Antibody recognition of ribonuclease HII

The target was ribonuclease HII from Campylobacterales, or possibly one domain of it, an enzyme that cleaves RNA in RNA–DNA hybrids. Its site combined helical, strand and loop residues, and the binder was an antibody Fv.

Target sequence: MICGIDEAGRGCICGSMFMCGVLGTEETLENLGIKDSKKLSESKRKAIAQELQILAKQHHIAYHIVEKTATQIDSQGLSACLKSALTEITTYFSSQTHTFIFDGNTTFGLTLKAPQTLQTIIKGDSKHLLIGAASILAKVAKDTQMHQLHEQYPHYNLASNKGYGTKAHIQAISQYGYTPFHRRSFAITPTPKL

Starting Fv: VH: EVQLQQSGAELVKPGASVKLSCTASGFTINDYSIHWVKQRPEQGLEWIGRIMPYKNLAKYDPKFQGKATITADTSSNSAYLQLSSLTSEDTAVYYCSRLSRILVLGYWGQGTLVTVSA VL: DIQMTQSPSSLSASLGGKVTITCKASQDIYLDVAWYQHKPGKGPRLLIHYTSKLQPGIPSRFSGSGSGRDYSFSISNLEPEDIATYYCLQYKSGFTFGGGTKLEIK

The predicted pose of the binder on its target:
């Protein structure tokens, strides 16, 4: 079995980064529409996440989600949080697989000891169903948090921008300040007030 | 406690069919897959197939295509193995099993002996 | 299809002794091997998964090792309760059991 790994919210200016590992076989995931999920609506992506959660309950797959908060990102740095999340996931599944595949082009300096391997795969969420499943679960966790924060802080349009630094989001920060959930260590490009 | 209780021994004639049952307690079968395994006298174990009751989706080893039919009834919390066109090669103990959280066959029924005799 | 060749087919050993059972796969199975104990009138009992990982409640006198195609299972400090048939299982692609090893203790 292989563990596929991906994160969501790496580039956001608000809220947590979530990283997910999914253990299983690609055969188990073939008919869920995972490879096309990035083209789907938020509601359809959530439906696939619910199917993945059912498969995990049935022990056809296993998954683990790691959250790194805005406070953790500000105090430790984004790369350190990503490395820490990778370490937590690879440790969590270490008794069930030695083979880990992670979306992207860097492991943030994480090197596993033999016989464990951690490979990066550019556009891995489109190439491997286990990475694609991890991407969906991480993204749904991120989107769920952003909807919850929007209810608490409605001026920032978090339900729509999902924590990304849109023009309207940056303008809301200029007008209302940061929330406790903003990544204050991230540079934002000020947009002139209109 | 997770348990799988299988139906009693069967004595059947060649060419007949038989339907074996596996009733779960301590879990709802709709939340899991149920697997079937064959053990011939003085021989090893063979995986037959499994059913995912949630999707009503069965999968079989190619050797058992056309021989075995696996079904489930969520209202009785039971899975079934039907064997058709019985021959002496079908004389065996048949087990039902469920995956554990480590994704292998971790829970097993007690087995059902099927004897095919003229 | 992955074949599993288990040996020996039977063993006899003394109490307190040690035995080793082997399984050879027809191709690399990347540590996806489990070991079962089977006693008459009961279903198989899972002892070890992922080559060497003991199930909760299984005594440490049971052990597993191996890589590639070649896997081993050992029981040390043999006890009367260890009288059983033992099977390997590969689970890399489908499920294939070894032929079994009957263990008797003198």
């Amino acid at each position: 079995m292989i563990c596929g790994i991906d994160e969501a919210g790496r580039g956001c200016i608000c809220g947590s980064m979530f990283m997910c590992g999914v253990l299983g076989t690609e055969e188990t995931l073939e008919n869920l529409g995972i490879k096309d999920s990035k083209k789907l609506s938020e509601s359809k992506r959530k439906a696939i996440a619910q199917e993945l959660q059912i498969l995990a309950k049935q022990h056809h797959i296993a998954y683990h989600i790691v959250e790194k908060t805005a406070t953790q990102i500000d105090s430790q740095g984004l790369s350190a949080c990503l490395k820490s999340a990778l370490t937590e996931i690879t440790t969590y599944f270490s008794s069930q697989t030695h083979t880990f595949i992670f979306d992207g082009n860097t492991t943030f300096g994480l090197t596993l000891k033999a016989p464990q391997t951690l490979q990066t795969i550019i556009k891995g969420d489109s190439k491997h169903l286990l990475i694609g499943a991890a991407s969906i679960l991480a993204k749904v966790a991120k989107d769920t948090q952003m909807h919850q924060l929007h209810e608490q802080y409605p001026h920032y349009n978090l339900a729509s921008n999902k924590g990304y630094g849109t023009k309207a989001h940056i303008q809301a920060i200029s007008q209302y300040g940061y929330t406790p959930f903003h990544r204050r260590s991230f540079a934002i490009t000020p947009t002139p007030k209109l | 406690e997770v348990q799988l209780q299988q139906s009693g021994a069967e004595l059947v004639k060649p060419g007949a069919s038989v339907k074996l049952s596996c009733t779960a307690s301590g879990f709802t079968i709709n939340d899991y897959s149920i697997h079937w395994v064959k053990q011939r006298p003085e021989q090893g174990l063979e995986w037959i197939g499994r059913i995912m009751p949630y999707k009503n989706l069965a999968k079989y080893d190619p050797k058992f295509q056309g021989k075995a039919t696996i079904t489930a009834d969520t209202s009785s919390n039971s899975a079934y193995l039907q064997l058709s066109s019985l021959t002496s090669e079908d004389t065996a103990v048949y087990y039902c099993s469920r995956l554990s959280r480590i994704l292998v066959l971790g829970y097993w029924g007690q087995g059902t002996l099927v004897t095919v005799s003229a | 299809d992955i074949q599993m060749t288990q040996s020996p087919s039977s063993l006899s050993a003394s109490l307190g002794g040690k035995v080793t059972i082997t399984c050879k796969a027809s191709q690399d199975i990347y540590l996806d091997v489990a070991w079962y104990q089977h006693k008459p009138g009961k279903g198989p009992r899972l002892l070890i998964h992922y080559t060497s990982k003991l199930q909760p409640g299984i005594p440490s006198r049971f052990s597993g090792s191996g890589s590639g195609r070649d896997y081993s299972f050992s029981i040390s400090n043999l006890e009367p309760e260890d009288i059983a048939t033992y099977y390997c299982l590969q689970y890399k692609s489908g499920f294939t059991f070894g032929g079994g090893t009957k263990l008797e203790i003198k």

The prefixes H: and L: mark the binder's heavy and light chains, each numbered sequentially rather than by an antibody convention, and unprefixed residues belong to the target. The site took in Met1, Leu23 to Glu27, a helix and loop from Glu51 to Ala62, and the loop from Ser95 to His98. All complexes were modeled and all binding outcomes predicted from them, with nothing measured. Each round mutated the parent, the best design up to that point.

Round 1. With H:p.Leu103Trp and L:p.Lys53Asn, predicted binding was weaker. In the parent, H:Leu103 of CDR-H3 nestled among Met1, Leu23, His59, His60 and Ile61, while L:Lys53 of CDR-L2 lay against Ser95. The variant could not be placed reliably. Tryptophan may have been too bulky for so enclosed a position, but this round did not separate the mutations, and both were dropped.

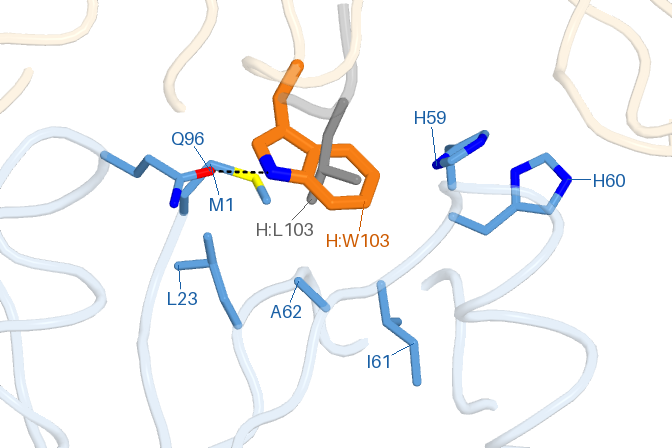
H:p.Leu103Trp near Met1, Leu23 and His59 to Ala62, with the old side chain gray, the new one orange and target residues blue. Here and below, any dashes link polar atoms that lie close in one sampled model; only those that persist from model to model count as bonds in the text.

Round 2. The pair H:p.Tyr32His and H:p.Asn56Gly was predicted to stabilize the complex. H:Tyr32 of CDR-H1 had rested on Gln58 and His59, whereas the smaller histidine only grazed these and Lys57. Position H:56 in CDR-H2 made no lasting contact before or after, and H:Met52 lost its packing against His60. The contacts did not explain the gain. Both mutations entered the parent.

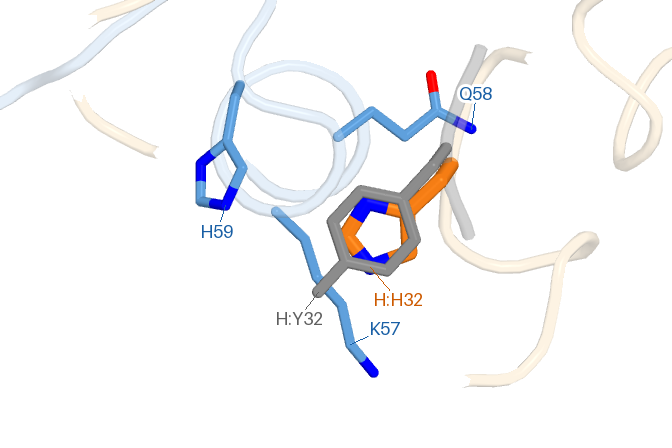
H:p.Tyr32His beside Lys57, Gln58 and His59.

Round 3. Predicted affinity fell steeply with L:p.Tyr50Arg and L:p.Lys53Leu. L:Tyr50 of CDR-L2 had lain along Gln96, Thr97 and His98 and hydrogen-bonded to the His98 backbone, with L:Lys53 alongside at Ser95. No dependable binding geometry emerged for the variant. A flexible, charged arginine was probably a poor substitute for the flat ring, although the leucine may have contributed. The parent was retained.

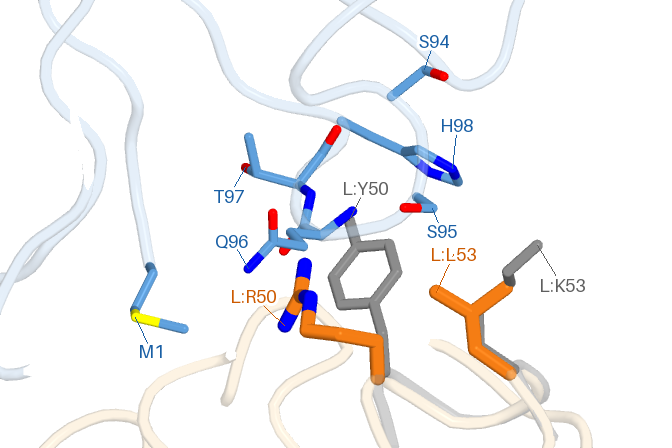
L:p.Tyr50Arg and L:p.Lys53Leu, laid onto the earlier design's pose, with Met1 and Ser94 to His98.

Round 4. The predicted effect of H:p.Ile102Val was positive. This CDR-H3 isoleucine had brushed Met1 and Gln96; valine, one carbon smaller, brushed only Gln96. Neighboring H:Arg101 also ceased to lie against His59. Nothing in these contacts accounted for the improvement, and the valine was carried forward.

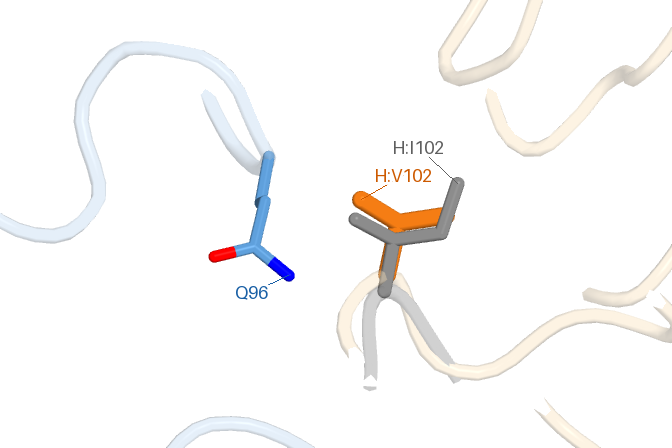
H:p.Ile102Val next to Gln96.

Round 5. Introduced alone, L:p.Lys53Asn made predicted binding stronger. Lysine had simply leaned on Ser95, but asparagine hydrogen-bonded to its backbone, while the framework residue L:His49 lost its own bond to that backbone. A short amide appeared well suited to this polar loop, and it was kept. The result also pointed to the tryptophan as the likely liability in round 1, although the parent had since changed.

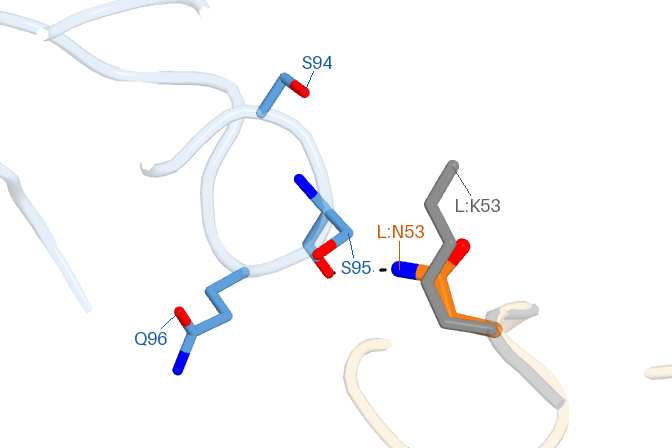
L:p.Lys53Asn beside Ser94, Ser95 and Gln96.

Round 6. Together, L:p.Tyr50Gln and L:p.Tyr91Met were predicted to be severely damaging. They removed the ring that covered Gln96 to His98 and the CDR-L3 ring that rested on Met1, and the modeled complex became uncertain. Glutamine can hydrogen-bond and methionine is hydrophobic, but neither offers a rigid aromatic face. A second setback involving L:Tyr50 suggested that it mattered, without isolating it. Neither mutation was kept.

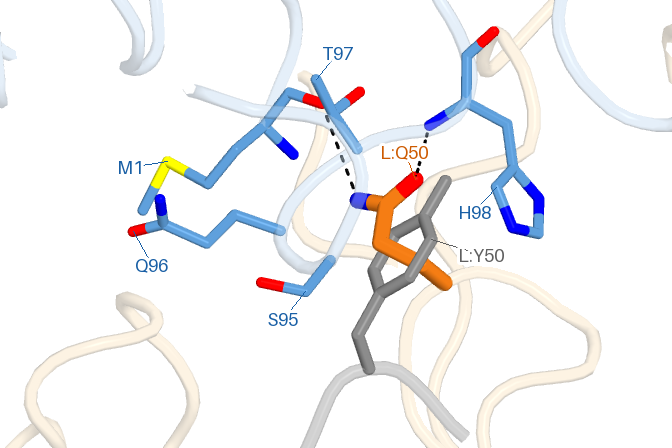
L:p.Tyr50Gln with Met1 and Ser95 to His98.

Round 7. Combining H:p.Ser33Gln with H:p.Leu99Phe was predicted to destabilize the complex greatly. H:Ser33 of CDR-H1 had hydrogen-bonded to His60 and sat close against it, and H:Leu99 of CDR-H3 had contacted both His59 and His60. The variant had no well-defined position on the target. Enlarging two side chains around the same histidine plausibly crowded it. The parent stood.

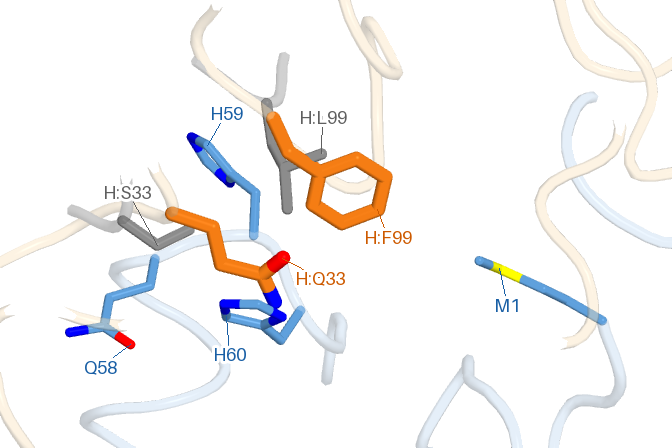
H:p.Ser33Gln and H:p.Leu99Phe, laid onto the earlier design's pose, with Met1, Gln58, His59 and His60.

Round 8. For H:p.Lys59Gln with H:p.Leu103Ile, predicted binding was much weaker. The neutral glutamine in CDR-H2 gave up the salt bridge from H:Lys59 to Glu27. Isoleucine still met Met1, His59 and Ile61 but exchanged Leu23 for His60, where H:Arg50 gained packing and a hydrogen bond as H:Ser33 lost its packing. The missing charge pair, the altered branching at H:103, or both could have been responsible. The pair was discarded.

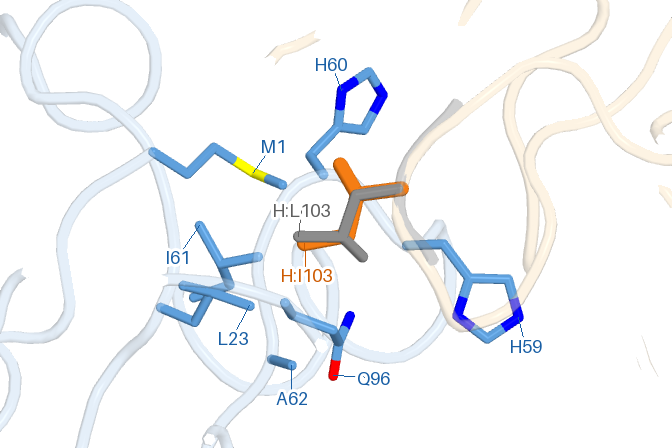
H:p.Leu103Ile among Met1, Leu23, His59 to Ala62 and Gln96.

Round 9. The single mutation L:p.Asp32Ala sharply lowered predicted affinity. The CDR-L1 aspartate had pressed against Met1 and hydrogen-bonded to its backbone; with alanine, the Fv could not be positioned with confidence. A methyl group cannot accept a hydrogen bond, so the loss probably reflected a missing polar anchor at the start of the target chain. Aspartate stayed.

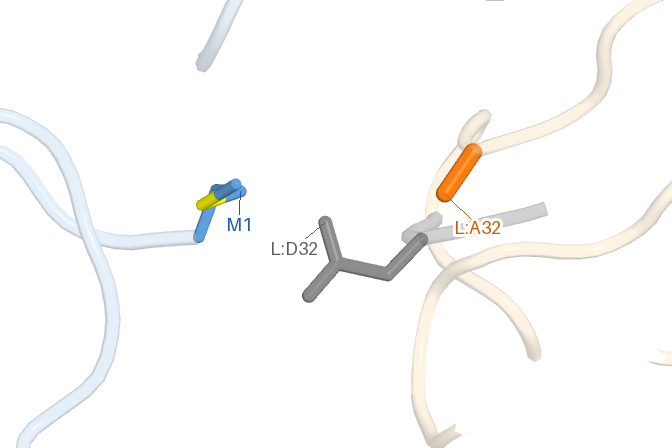
L:p.Asp32Ala next to Met1.

Round 10. L:p.Val33Leu and L:p.Lys92Pro were jointly predicted to be advantageous. L:Lys92 of CDR-L3 had only skimmed Thr25, whereas proline fitted against both Thr25 and Met1. Position L:33 in CDR-L1 had no persistent target contact in either form. Elsewhere, H:Val102 settled against Gln96 and L:His49 regained its bond to the Ser95 backbone. Proline's compact, nonpolar ring offered a plausible explanation, though an indirect effect of the leucine was possible. Both were adopted.

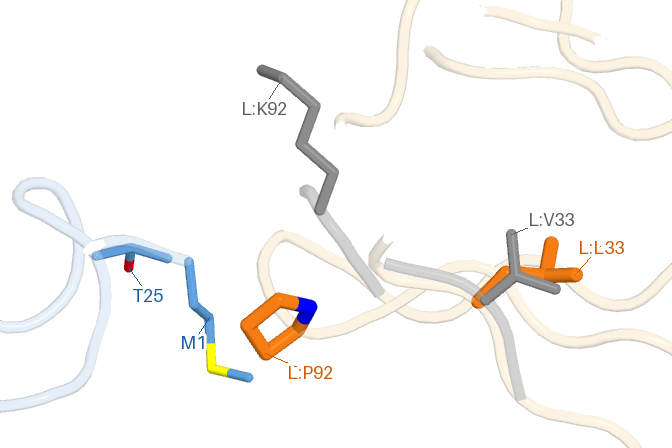
L:p.Lys92Pro and L:p.Val33Leu with Met1 and Thr25, the old binder laid onto the new pose.

Round 11. H:p.Arg101Gly had a negative predicted effect. In the parent, the backbone of this CDR-H3 arginine hydrogen-bonded to Gln96. Glycine made only glancing contact with His59 and Gln96, and H:Val102 lost its packing against Gln96. Since glycine retains the backbone groups needed for such a bond, a looser or shifted loop was a reasonable inference. The arginine was retained.

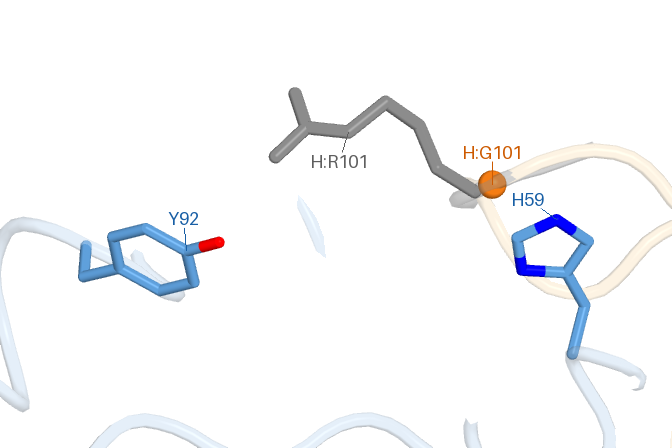
H:p.Arg101Gly with the target's His59 and Tyr92.

Round 12. Predicted affinity rose with H:p.Lys55Tyr and L:p.Leu31Trp. In CDR-H2, tyrosine replaced the lysine's salt bridge to Glu51 with a hydrogen bond and added packing against Ile54. In CDR-L1, tryptophan lay against His98 as leucine had. The tyrosine could serve polar and nonpolar neighbors on the helix at once, and the indole offered the histidine a broader face, but their shares of the gain were unresolved. Both passed into the parent.

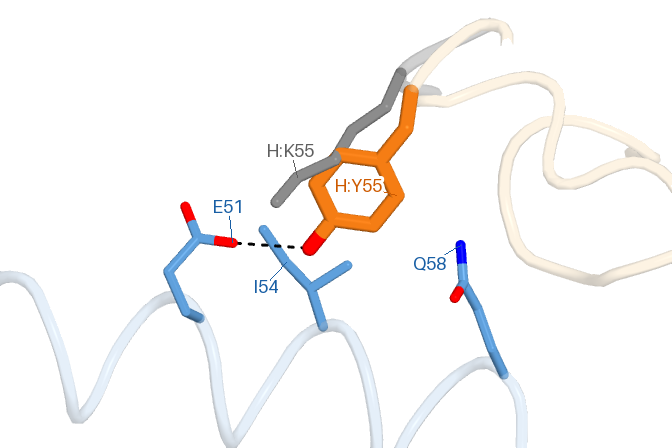
H:p.Lys55Tyr beside Glu51, Ile54 and Gln58.

Round 13. H:p.Val102Tyr was predicted to be tolerated, with essentially no change in binding. Tyrosine rested on Gln96 as valine had, and L:Tyr50 gained contact with Ser95. The position evidently had room for a large ring but drew no net benefit from it, so valine remained.

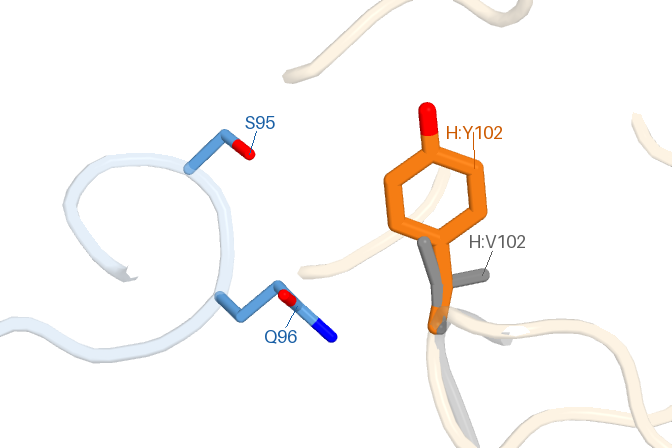
H:p.Val102Tyr near Ser95 and Gln96.

Round 14. With H:p.Leu99Asn and H:p.Leu103Gln, the predicted effect was strongly negative. The two leucines had together covered Met1, Leu23, His59, His60 and Ile61, and the variant yielded no trustworthy placement. Amides are costly to bury without hydrogen-bond partners and probably could not replace this hydrophobic contact. Both leucines were kept.

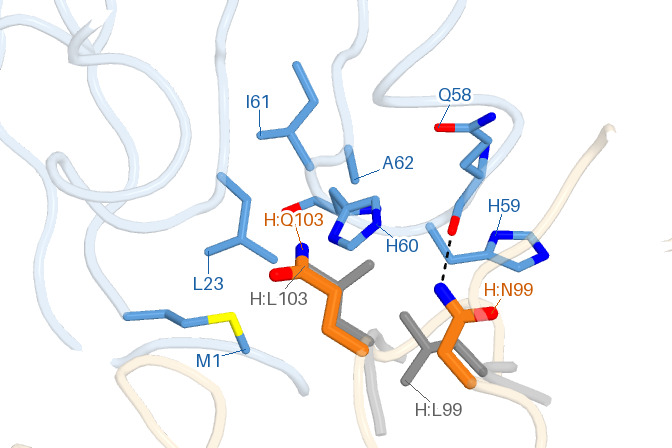
H:p.Leu99Asn and H:p.Leu103Gln with Met1, Leu23 and Gln58 to Ala62.

Round 15. H:p.Met52Tyr with L:p.Trp31His was predicted to destabilize the complex markedly. H:Met52 of CDR-H2 had lightly touched Leu55, Gln58 and His60; tyrosine lay against His60 and hydrogen-bonded to it, but H:Tyr55 lost contact with Ile54. The histidine at L:31 still met His98, with a smaller ring. A displaced CDR-H2 or reduced coverage of His98 may have outweighed the new bond. Neither mutation was taken up.

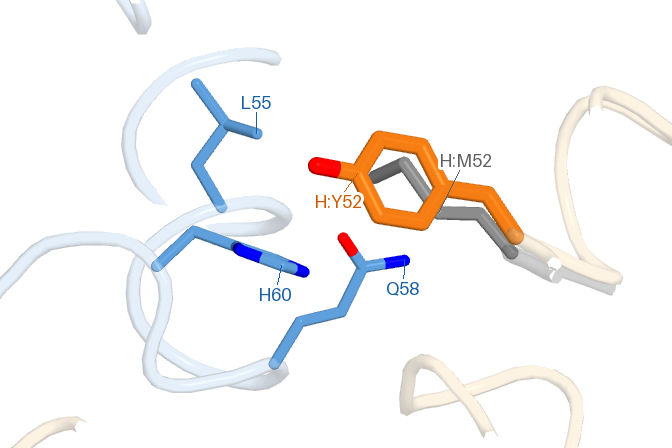
H:p.Met52Tyr with Leu55, Gln58 and His60.

The best design overall came from round 12. It carried H:p.Tyr32His, H:p.Lys55Tyr, H:p.Asn56Gly, H:p.Ile102Val, L:p.Leu31Trp, L:p.Val33Leu, L:p.Lys53Asn and L:p.Lys92Pro. Its interface was modeled with confidence, and its predicted binding was far stronger than that of the starting Fv.

Final Fv: VH: EVQLQQSGAELVKPGASVKLSCTASGFTINDHSIHWVKQRPEQGLEWIGRIMPYYGLAKYDPKFQGKATITADTSSNSAYLQLSSLTSEDTAVYYCSRLSRVLVLGYWGQGTLVTVSA VL: DIQMTQSPSSLSASLGGKVTITCKASQDIYWDLAWYQHKPGKGPRLLIHYTSNLQPGIPSRFSGSGSGRDYSFSISNLEPEDIATYYCLQYPSGFTFGGGTKLEIK

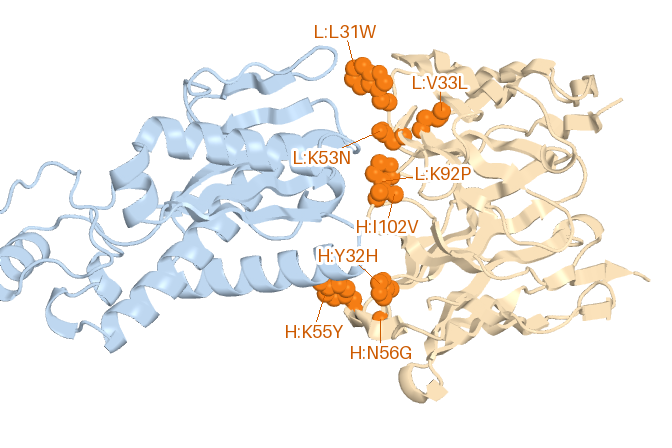
The final complex, with the target pale blue, the binder pale orange and side chains that differ from the start as orange spheres.

On the heavy chain, the predictions favored leucines at H:99 and H:103 against the surface around His59, His60 and Ile61, with a small hydrogen-bonding serine at H:33. Tyrosines at H:54 and H:55 covered Ile54, the latter also bonding to Glu51, while H:Asp31 and H:Lys59 supplied opposite charges for Lys57 and Glu27. On the light chain, they favored the hydrogen-bonding L:Asp32 at Met1, flanked by L:Tyr91 and L:Pro92, the aromatic L:Tyr50 and L:Trp31 at His98, and L:Asn53 at the Ser95 backbone.

The clearest things to avoid were alanine at L:32 and glycine at H:101, each tested alone. Paired mutations also argued against reshaping or polarizing the two leucines, adding bulk around His60, neutralizing H:Lys59 and removing the light-chain tyrosine rings.